The target is chloramphenicol acetyltransferase.

Target sequence: MNPFYSDAELRNLGFHTVGRNTRVSRKASFYGVSGSIGDGSRIDDFCIVKGRVEIGRNVHVAAFANVGGSASHRVVFEDCATLSTHISIFTCSADYRADALASPLVALELQHNIYGDVVLGRGIVIGAHTCLLPGASIGDGASVGANLVVHGKIEQGQVVASRNGVATVVGTRDAQAICALVERACAS

Starting binder sequence: MSLEELIKRKEEVEKEIEEELKKNPGIDPNLVNVIENFYEQFLALAEEAKKAPPEEREMYKQGLAGTIQLLRNLLQYVRAINAASH

This is the structural model for those sequences.
């Protein structure tokens, strides 16, 4: 049995554009997906992928990721973005403090949700167990450590780690050099 | 670690998170919702673990342990926010 979805199956799941040589595990789950997946990209076992998702070339979504796009907002993985295991990404969350219903099964006017696209730049890396909140963005070449909660923007080339539970810039990478490597990887 | 032990650990972390959230009722509602979504994700993975063949069960248990670690990371984050707000 082939452990990966075929191109046709990926299109039936909602990937309107499917690149060559994708490796999307049949043990990953897909709910209402709309978007694209580029050449050479890989989604490992036990990932959950929802809503609008744009996946570039040579992206690796490692096991147990929760990629939470929505109908109105998307998760974008630029080329060569690389995620370790247990990464969670949210583009929509209910405001549990609002006087509103939270169930996705009720009409939207009875809900109060917080939304934001999540964009992961070219050649970025994210360490295990990191969580990205609605509206987070990670600039090209950035390196995000493990066990973080990302709210807002991480600038291109920044190296971010946890210091006493707080995300802290601890260094930089040469973002232009990383992007040049991405172009070489994707041209092959 | 057994599935029962993983469930107990999740419940312990959940209680700690809820106590920290009570200390800051104005905390970012996005964070609260993310925490609730992980509670639901844990339950879904636990149900899959119960149904899985023995050779796959350890992978689901690794996923459950990973979800507990995500909740611990969120607890640490909430504690940091609360400490900064004193």
């Amino acid at each position: 049995m082939n452990p990966f979805y075929s191109d046709a199956e990926l299109r039936n799941l909602g990937f309107h554009t499917v690149g060559r040589n994708t490796r999307v595990s049949r043990k990953a789950s897909f709910y209402g997906v709309s978007g694209s997946i580029g050449d050479g990209s890989r989604i490992d076992d036990f990932c959950i992928v929802k809503g609008r998702v744009e996946i570039g070339r040579n992206v690796h979504v490692a096991a147990f990721a929760n990629v939470g796009g929505s109908a109105s907002h998307r998760v974008v993985f630029e080329d060569c973005a690389t995620l370790s295991t247990h990464i969670s990404i949210f583009t929509c969350s209910a405001d549990y403090r609002a006087d509103a219903l939270a169930s996705p099964l009720v009409a939207l006017e009875l809900q109060h949700n917080i939304y934001g696209d999540v964009v992961l730049g070219r050649g970025i890396v994210i360490g295990a167990h990191t969580c990205l909140l609605p509206g987070a963005s990670i600039g090209d070449g950035a390196s995000v450590g493990a066990n973080l909660v990302v709210h807002g923007k991480i600038e291109q080339g920044q190296v971010v780690a946890s210091r006493n539970g707080v995300a802290t810039v601890v260094g930089t990478r040469d973002a232009q050099a990383i992007c040049a490597l991405v172009e070489r990887a994707c041209a092959s | 670690m057994s599935l029962e032990e993983l469930i107990k650990r999740k419940e312990e972390v959940e209680k700690e998170i809820e106590e920290e959230l009570k200390k800051n009722p104005g905390i970012d509602p996005n964070l609260v919702n993310v925490i609730e979504n992980f509670y639901e994700q844990f339950l879904a993975l636990a149900e899959e673990a119960k149904k899985a063949p023995p050779e796959e069960r350890e992978m689901y248990k690794q996923g459950l342990a990973g979800t507990i670690q995500l909740l611990r990371n969120l607890l640490q984050y909430v504690r940091a926010i609360n400490a900064a707000s004193h």

All structures here are computed, and the effect of each mutation is inferred from predictions rather than measured.

The first design puts F38H in the binder's second helix and Q76E in its third, and it scores level with the parent sequence, meaning the best binder so far. One mutation makes an aromatic ring more polar and the other adds a negative charge. Neither version is placed reliably on the target, so there are no contacts to compare, and the starting sequence is kept.

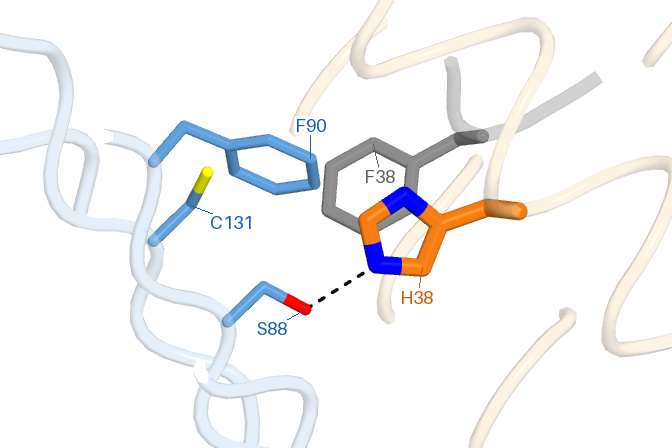
F38H near target Ser88, Phe90 and Cys131, with the old side chain in gray, the new one in orange and target residues in blue. Throughout, dashed lines are the polar contacts of just the one model drawn; some don't hold up in repeat predictions, and the text doesn't count them.

E36W in helix 2, together with Y77R in helix 3, is predicted to impair binding. The pair trades an acid for a large ring and a ring for a positive charge. With the binder's position still uncertain, contacts cannot explain the decline.

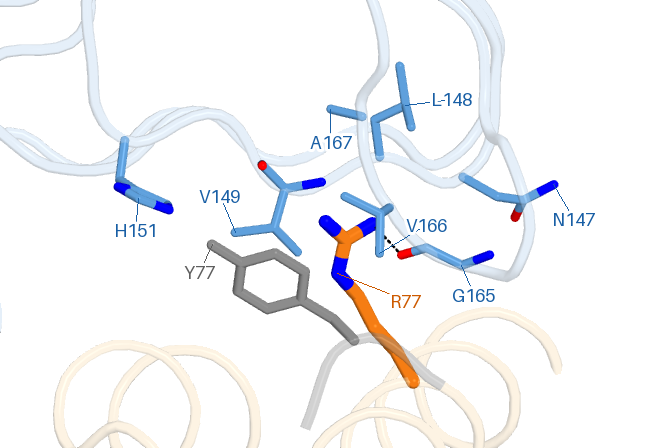
Y77R with target Asn147, Val149, His151 and Val166.

With D28E in the loop before helix 2 and E40D within that helix, predicted binding is essentially unchanged. Both mutations keep the negative charge and alter only its reach, and the binder still finds no definite site.

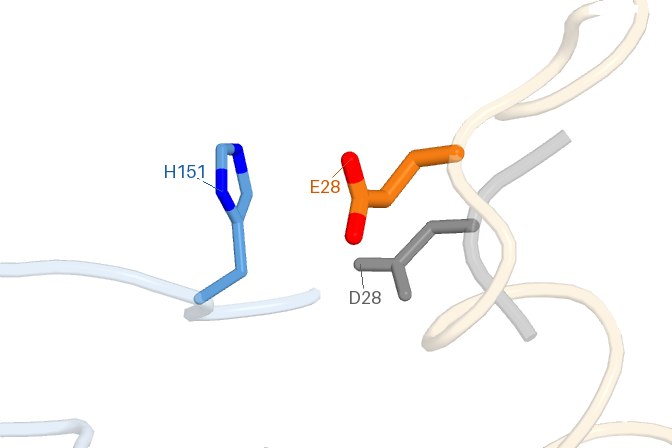
D28E beside target His151.

Two helix 3 mutations, E56I and L70M, have little effect on expected affinity. Isoleucine removes a charge, while methionine replaces leucine with a more flexible hydrophobic chain. No dependable interface emerges, and neither is retained.

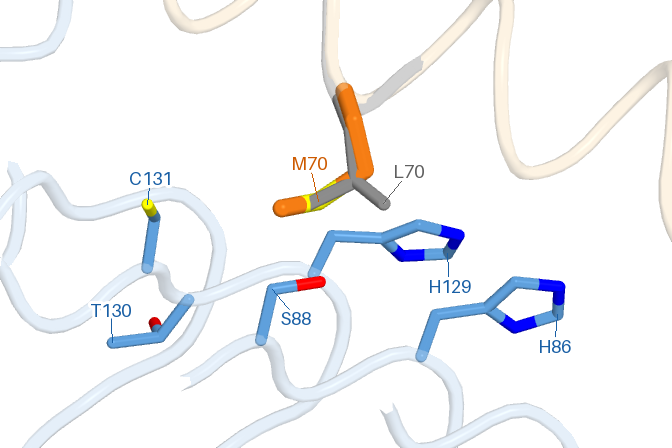
L70M with target His86, Ser88, His129 and Cys131.

The design carrying N30F in helix 2 and N73S in helix 3 scores below the parent sequence. One asparagine becomes a bulky ring and the other a short hydroxyl side chain. The binding mode is unresolved before and after, leaving the cause open.

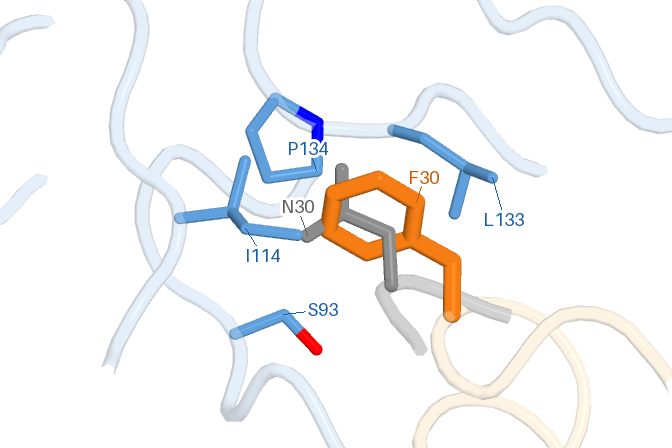
N30F with target Ser93, Ile114, Leu133 and Pro134.

L31V in helix 2 and L70H in helix 3 are predicted to improve binding greatly. The binder now settles in a defined position. Its His70 hydrogen bonds to target Ser88 and to the backbone of target His86 and His129, while resting against Ser88, His129 and Cys131. Unlike leucine or methionine, histidine offers both a flat surface and hydrogen bonding nitrogens, which plausibly suits this partly polar patch. Binder Val31 makes no consistent contact, so His70 is the likelier cause, although the two are not tested apart. This design becomes the parent sequence.

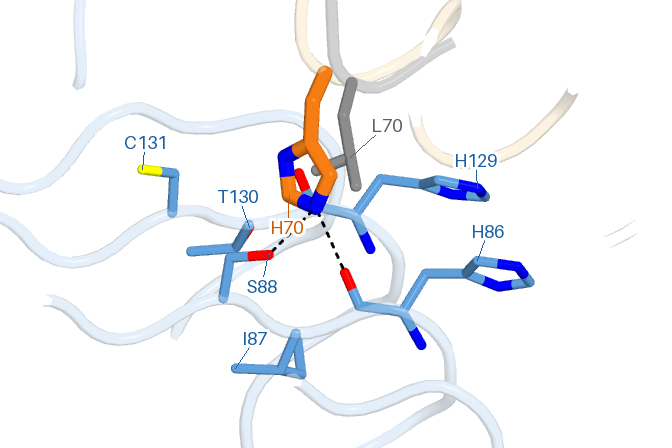
L70H among target His86, Ser88, His129 and Cys131.

P29E and V34L, both in helix 2, are expected to reduce affinity sharply. In the parent, Pro29 only grazes target Ile114, while Val34 sits against target Phe90 and Leu133. The mutant has no well-defined placement. Leucine may be too long for the space that valine fills, though exchanging the proline at the start of the helix for an acid could also contribute.

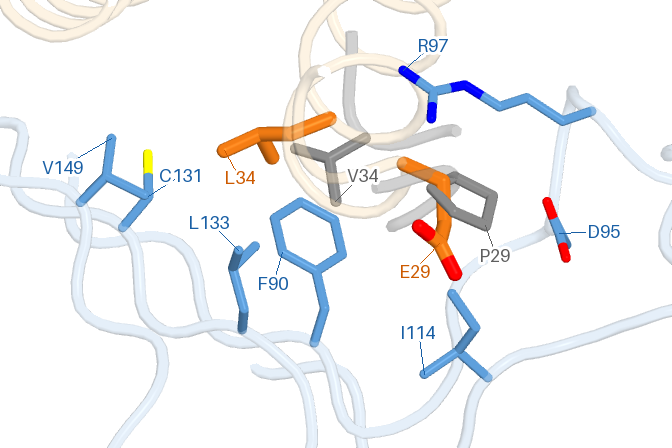
V34L and P29E with target Phe90, Arg97, Ile114 and Leu133.

Combining F38L in helix 2 with G66A in helix 3 is predicted to destabilize the complex severely. Binder Phe38 had covered target Ser88, Phe90 and Cys131, and Gly66 had brushed target His86 and His129. The docking becomes uncertain. Leucine may cover less of that surface than the ring, or the added methyl at 66 may hinder a close approach.

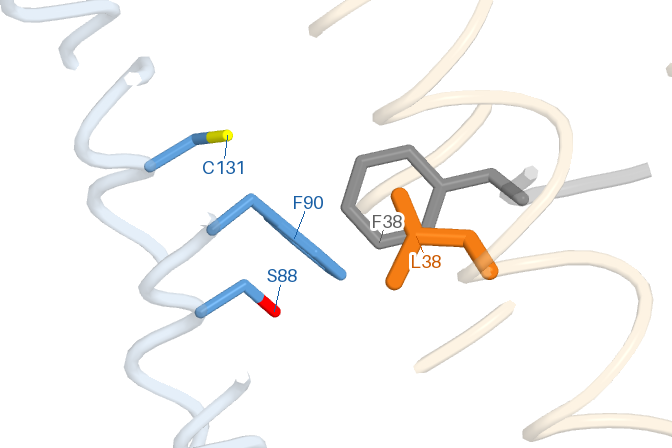
F38L with target Ser88, Phe90 and Cys131.

The design with N30S in helix 2 and H70F in helix 3 scores far below the parent sequence. Binder Asn30 had hydrogen bonded to target Ser93 and touched Ile114 and Pro134, but the mutant can no longer be positioned with confidence. Phenylalanine keeps a ring at 70 yet cannot make histidine's hydrogen bonds to target Ser88 and the nearby backbone. That is a likely explanation, though N30S may share the responsibility.

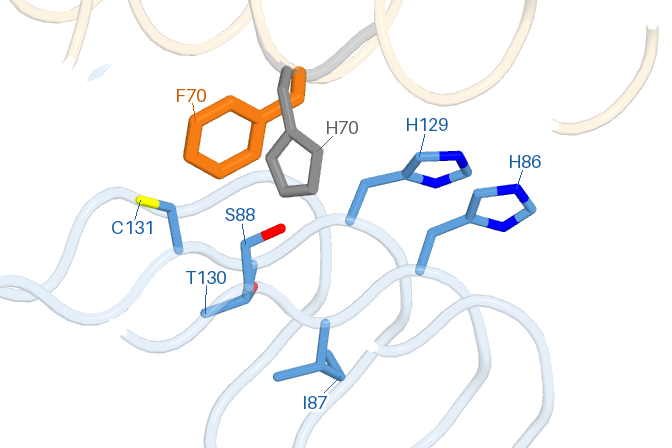
H70F laid onto the earlier design's pose, with target His86, Ser88, His129 and Cys131.

V32I and V34E in helix 2 are predicted to impair binding strongly. In the parent, Val32 touches target Arg97 and Val34 meets the hydrophobic Phe90 and Leu133; the mutant has no reliable interface. Adding one carbon at 32 is chemically mild, whereas glutamate at 34 would bring a longer, charged chain to a greasy surface, making it the more probable culprit.

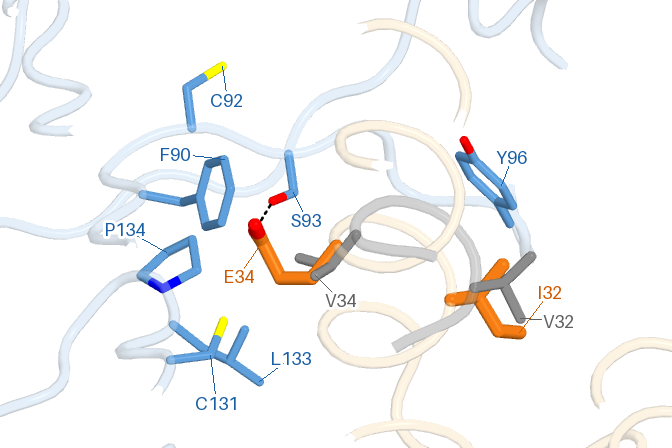
V34E and V32I with target Phe90, Tyr96, Leu133 and Pro134.

A large drop in affinity is expected from E40S in helix 2 with N73H in helix 3. Binder Glu40 had only a glancing contact with target Tyr96, but Asn73 had hydrogen bonded to target Asn147 and the backbone of His129. The mutant's placement is unclear. A histidine ring may be unable to reproduce the small amide's bonding geometry, although the mutation at 40 cannot be excluded.

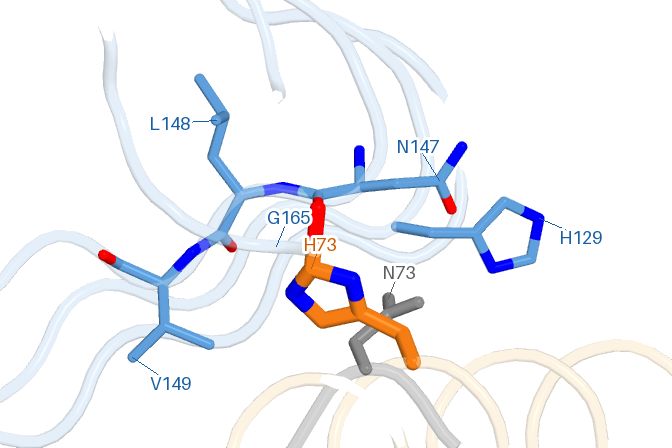
N73H with target His129, Asn147 and Val149.

N30A and N33F, a turn apart in helix 2, are predicted to stabilize the complex. Ala30 keeps contact with target Ile114 but gives up Pro134 and the hydrogen bond to Ser93. At 33, asparagine had hydrogen bonded to target Arg97 and the Ser93 backbone; phenylalanine forgoes those bonds, stays against Ser93 and Ala94, and reaches Tyr96. Nonpolar contact seems to make up for the lost bonds along this target loop, though neither mutation can be credited alone. Both enter the parent sequence.

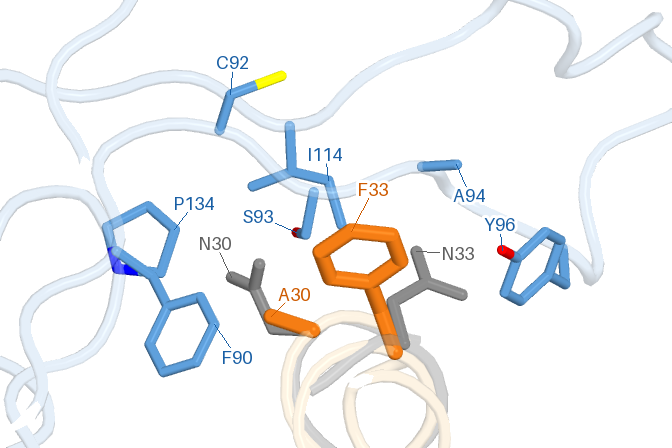
N33F and N30A with target Ser93, Ala94, Tyr96 and Ile114.

D28L in the loop and F33K in helix 2 yield a design that scores about the same as the parent sequence. Leu28 still touches target His151 but cannot hydrogen bond to it, and Lys33 retains only target Ser93. Binder Pro29 also loses target Ile114, and binder Tyr77 loses its hydrogen bond to His151. The contacts do not explain why these losses cost so little. The parent stays as it is.

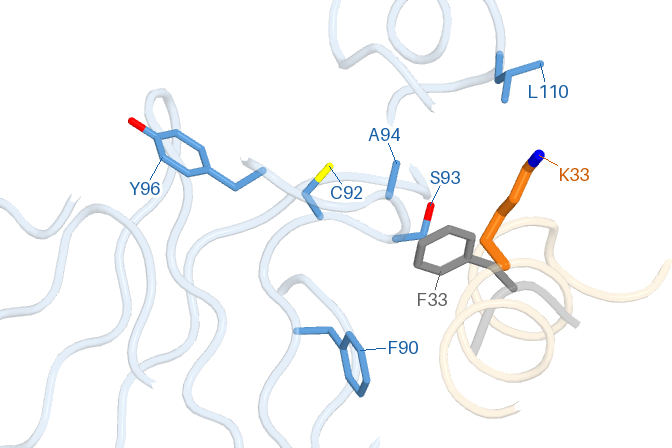
F33K with target Ser93, Ala94, Tyr96 and Leu110.

L43K in helix 2 and L74F in helix 3 are expected to enhance affinity. Position 43 has no persistent target contact with either side chain. At 74, leucine had reached only target Val149, while phenylalanine spans Cys131, Leu133 and Val149, so fuller coverage of this hydrophobic patch is the probable reason. Elsewhere on the binder, Phe33 gains target Ile114 as Pro29 loses it, and Val34 gains target Ser93. Both mutations are carried forward.

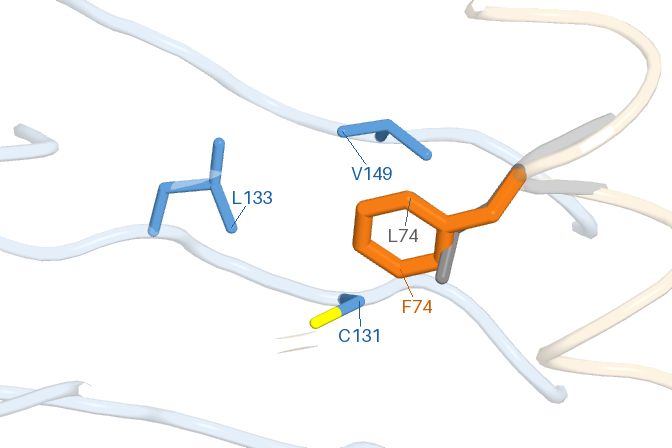
L74F with target Cys131, Leu133 and Val149.

The helix 2 neighbors F33I and V34F are predicted to destabilize the complex substantially. Ile33 holds target Ser93 but loses Ala94 and Ile114. Phe34 keeps valine's partners, target Phe90, Ser93 and Leu133, and adds Pro134. Farther away, however, binder Asp28 loses its hydrogen bond and contact with target His151, and binder Met59 leaves target Phe64. The larger ring may wedge the binder out of position, gaining locally at the expense of both ends of the interface.

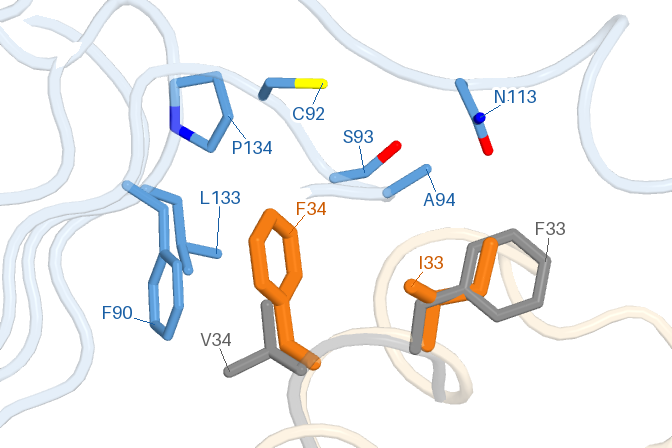
V34F and F33I with target Phe90, Ser93, Ala94, Leu133 and Pro134.

Paired instead with A80M in helix 3, F33I scores below the parent sequence. Ile33 touches target Ser93 and Ala94 but not Ile114. Met80 lies against target Val166, where alanine had only skimmed Asn164 and Val166, yet the pair brings no net benefit. Either mutation could be responsible. The decline is milder than with V34F, which supports the idea that bulk at 34 is costly.

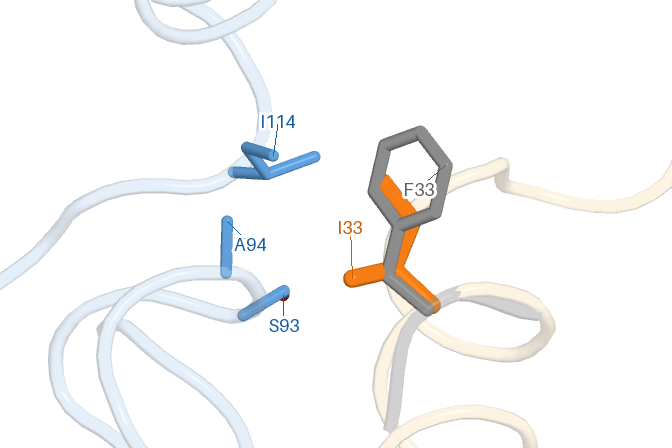
F33I with target Ser93, Ala94 and Ile114.

P29I and F38A in helix 2 are expected to reduce affinity markedly. Binder Pro29 had rested on target Leu110 and Phe38 on target Ser88, Phe90 and Cys131, and no trustworthy arrangement remains. Alanine would leave most of the ring's space empty, consistent with the result for F38L. Proline was also replaced in an earlier design that fared poorly, so both positions may matter.

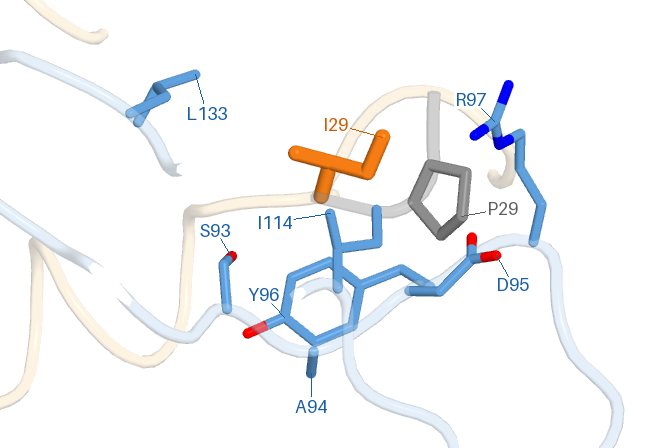
P29I with target Ser93, Tyr96, Arg97 and Ile114.

The design with F33Y in helix 2 and Y77I in helix 3 scores far below the parent sequence and has no settled position. Binder Phe33 had contacted target Ser93, Ala94 and Ile114, while Tyr77 had leaned on target Val149 and hydrogen bonded to His151. Isoleucine lacks tyrosine's reach and hydroxyl. That bond was lost before at little cost, however, so the missing ring at 77 or the added hydroxyl at 33 may matter more.

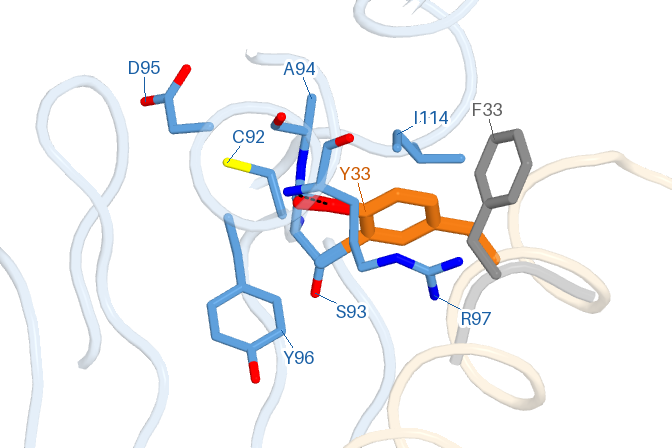
F33Y with target Ser93, Ala94, Tyr96 and Ile114.

The best design overall carries N30A, L31V, N33F, L43K, L70H and L74F. It scores far above the starting sequence, and its interface is predicted with confidence.

Final binder sequence: MSLEELIKRKEEVEKEIEEELKKNPGIDPAVVFVIENFYEQFKALAEEAKKAPPEEREMYKQGLAGTIQHLRNFLQYVRAINAASH

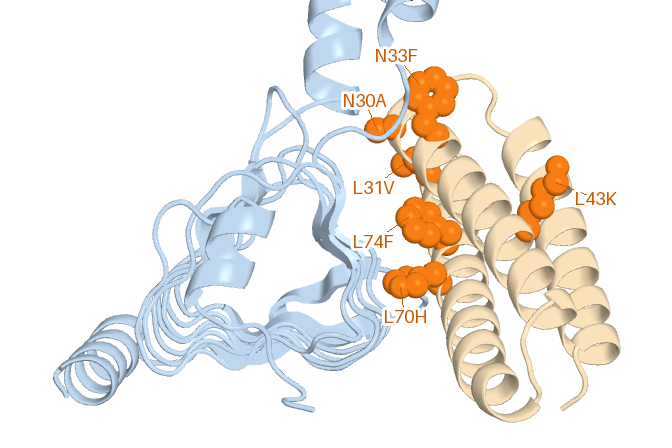
The final complex, with the target in pale blue, the binder in pale orange and side chains that differ from the start as orange spheres.

For this target, the predictions favor a binder that uses helices 2 and 3 to combine precise hydrogen bonds with hydrophobic coverage. Because mutations came in pairs, each preference is an inference. The polar anchor is histidine at binder position 70, bonding to target Ser88 and the His86 and His129 backbone. Beside it, binder Asn73 bonds to target Asn147 and the His129 backbone, and binder Gln69 also bonds to Asn147.

The target's hydrophobic patch of Phe90, Cys131, Leu133 and Val149 is best served in these models by phenylalanines at binder positions 38 and 74, a compact valine at 34 and tyrosine at 77. Around the edges, binder Asp28 and Tyr77 bond to target His151, Pro29 meets target Leu110, Gln41 bonds to target Asn66, and Met59 lies on target Phe46 and Phe64. Phenylalanine at 33 suits target Ser93, Ala94 and Ile114, although lysine there is tolerated alongside D28L.

The predictions argue against a purely hydrophobic residue at 70, larger or charged side chains at 34 and smaller ones at 38, and against replacing Pro29, Asn73 or Tyr77. They also disfavor bulk that gains a local contact while pulling the rest of the binder away from the target.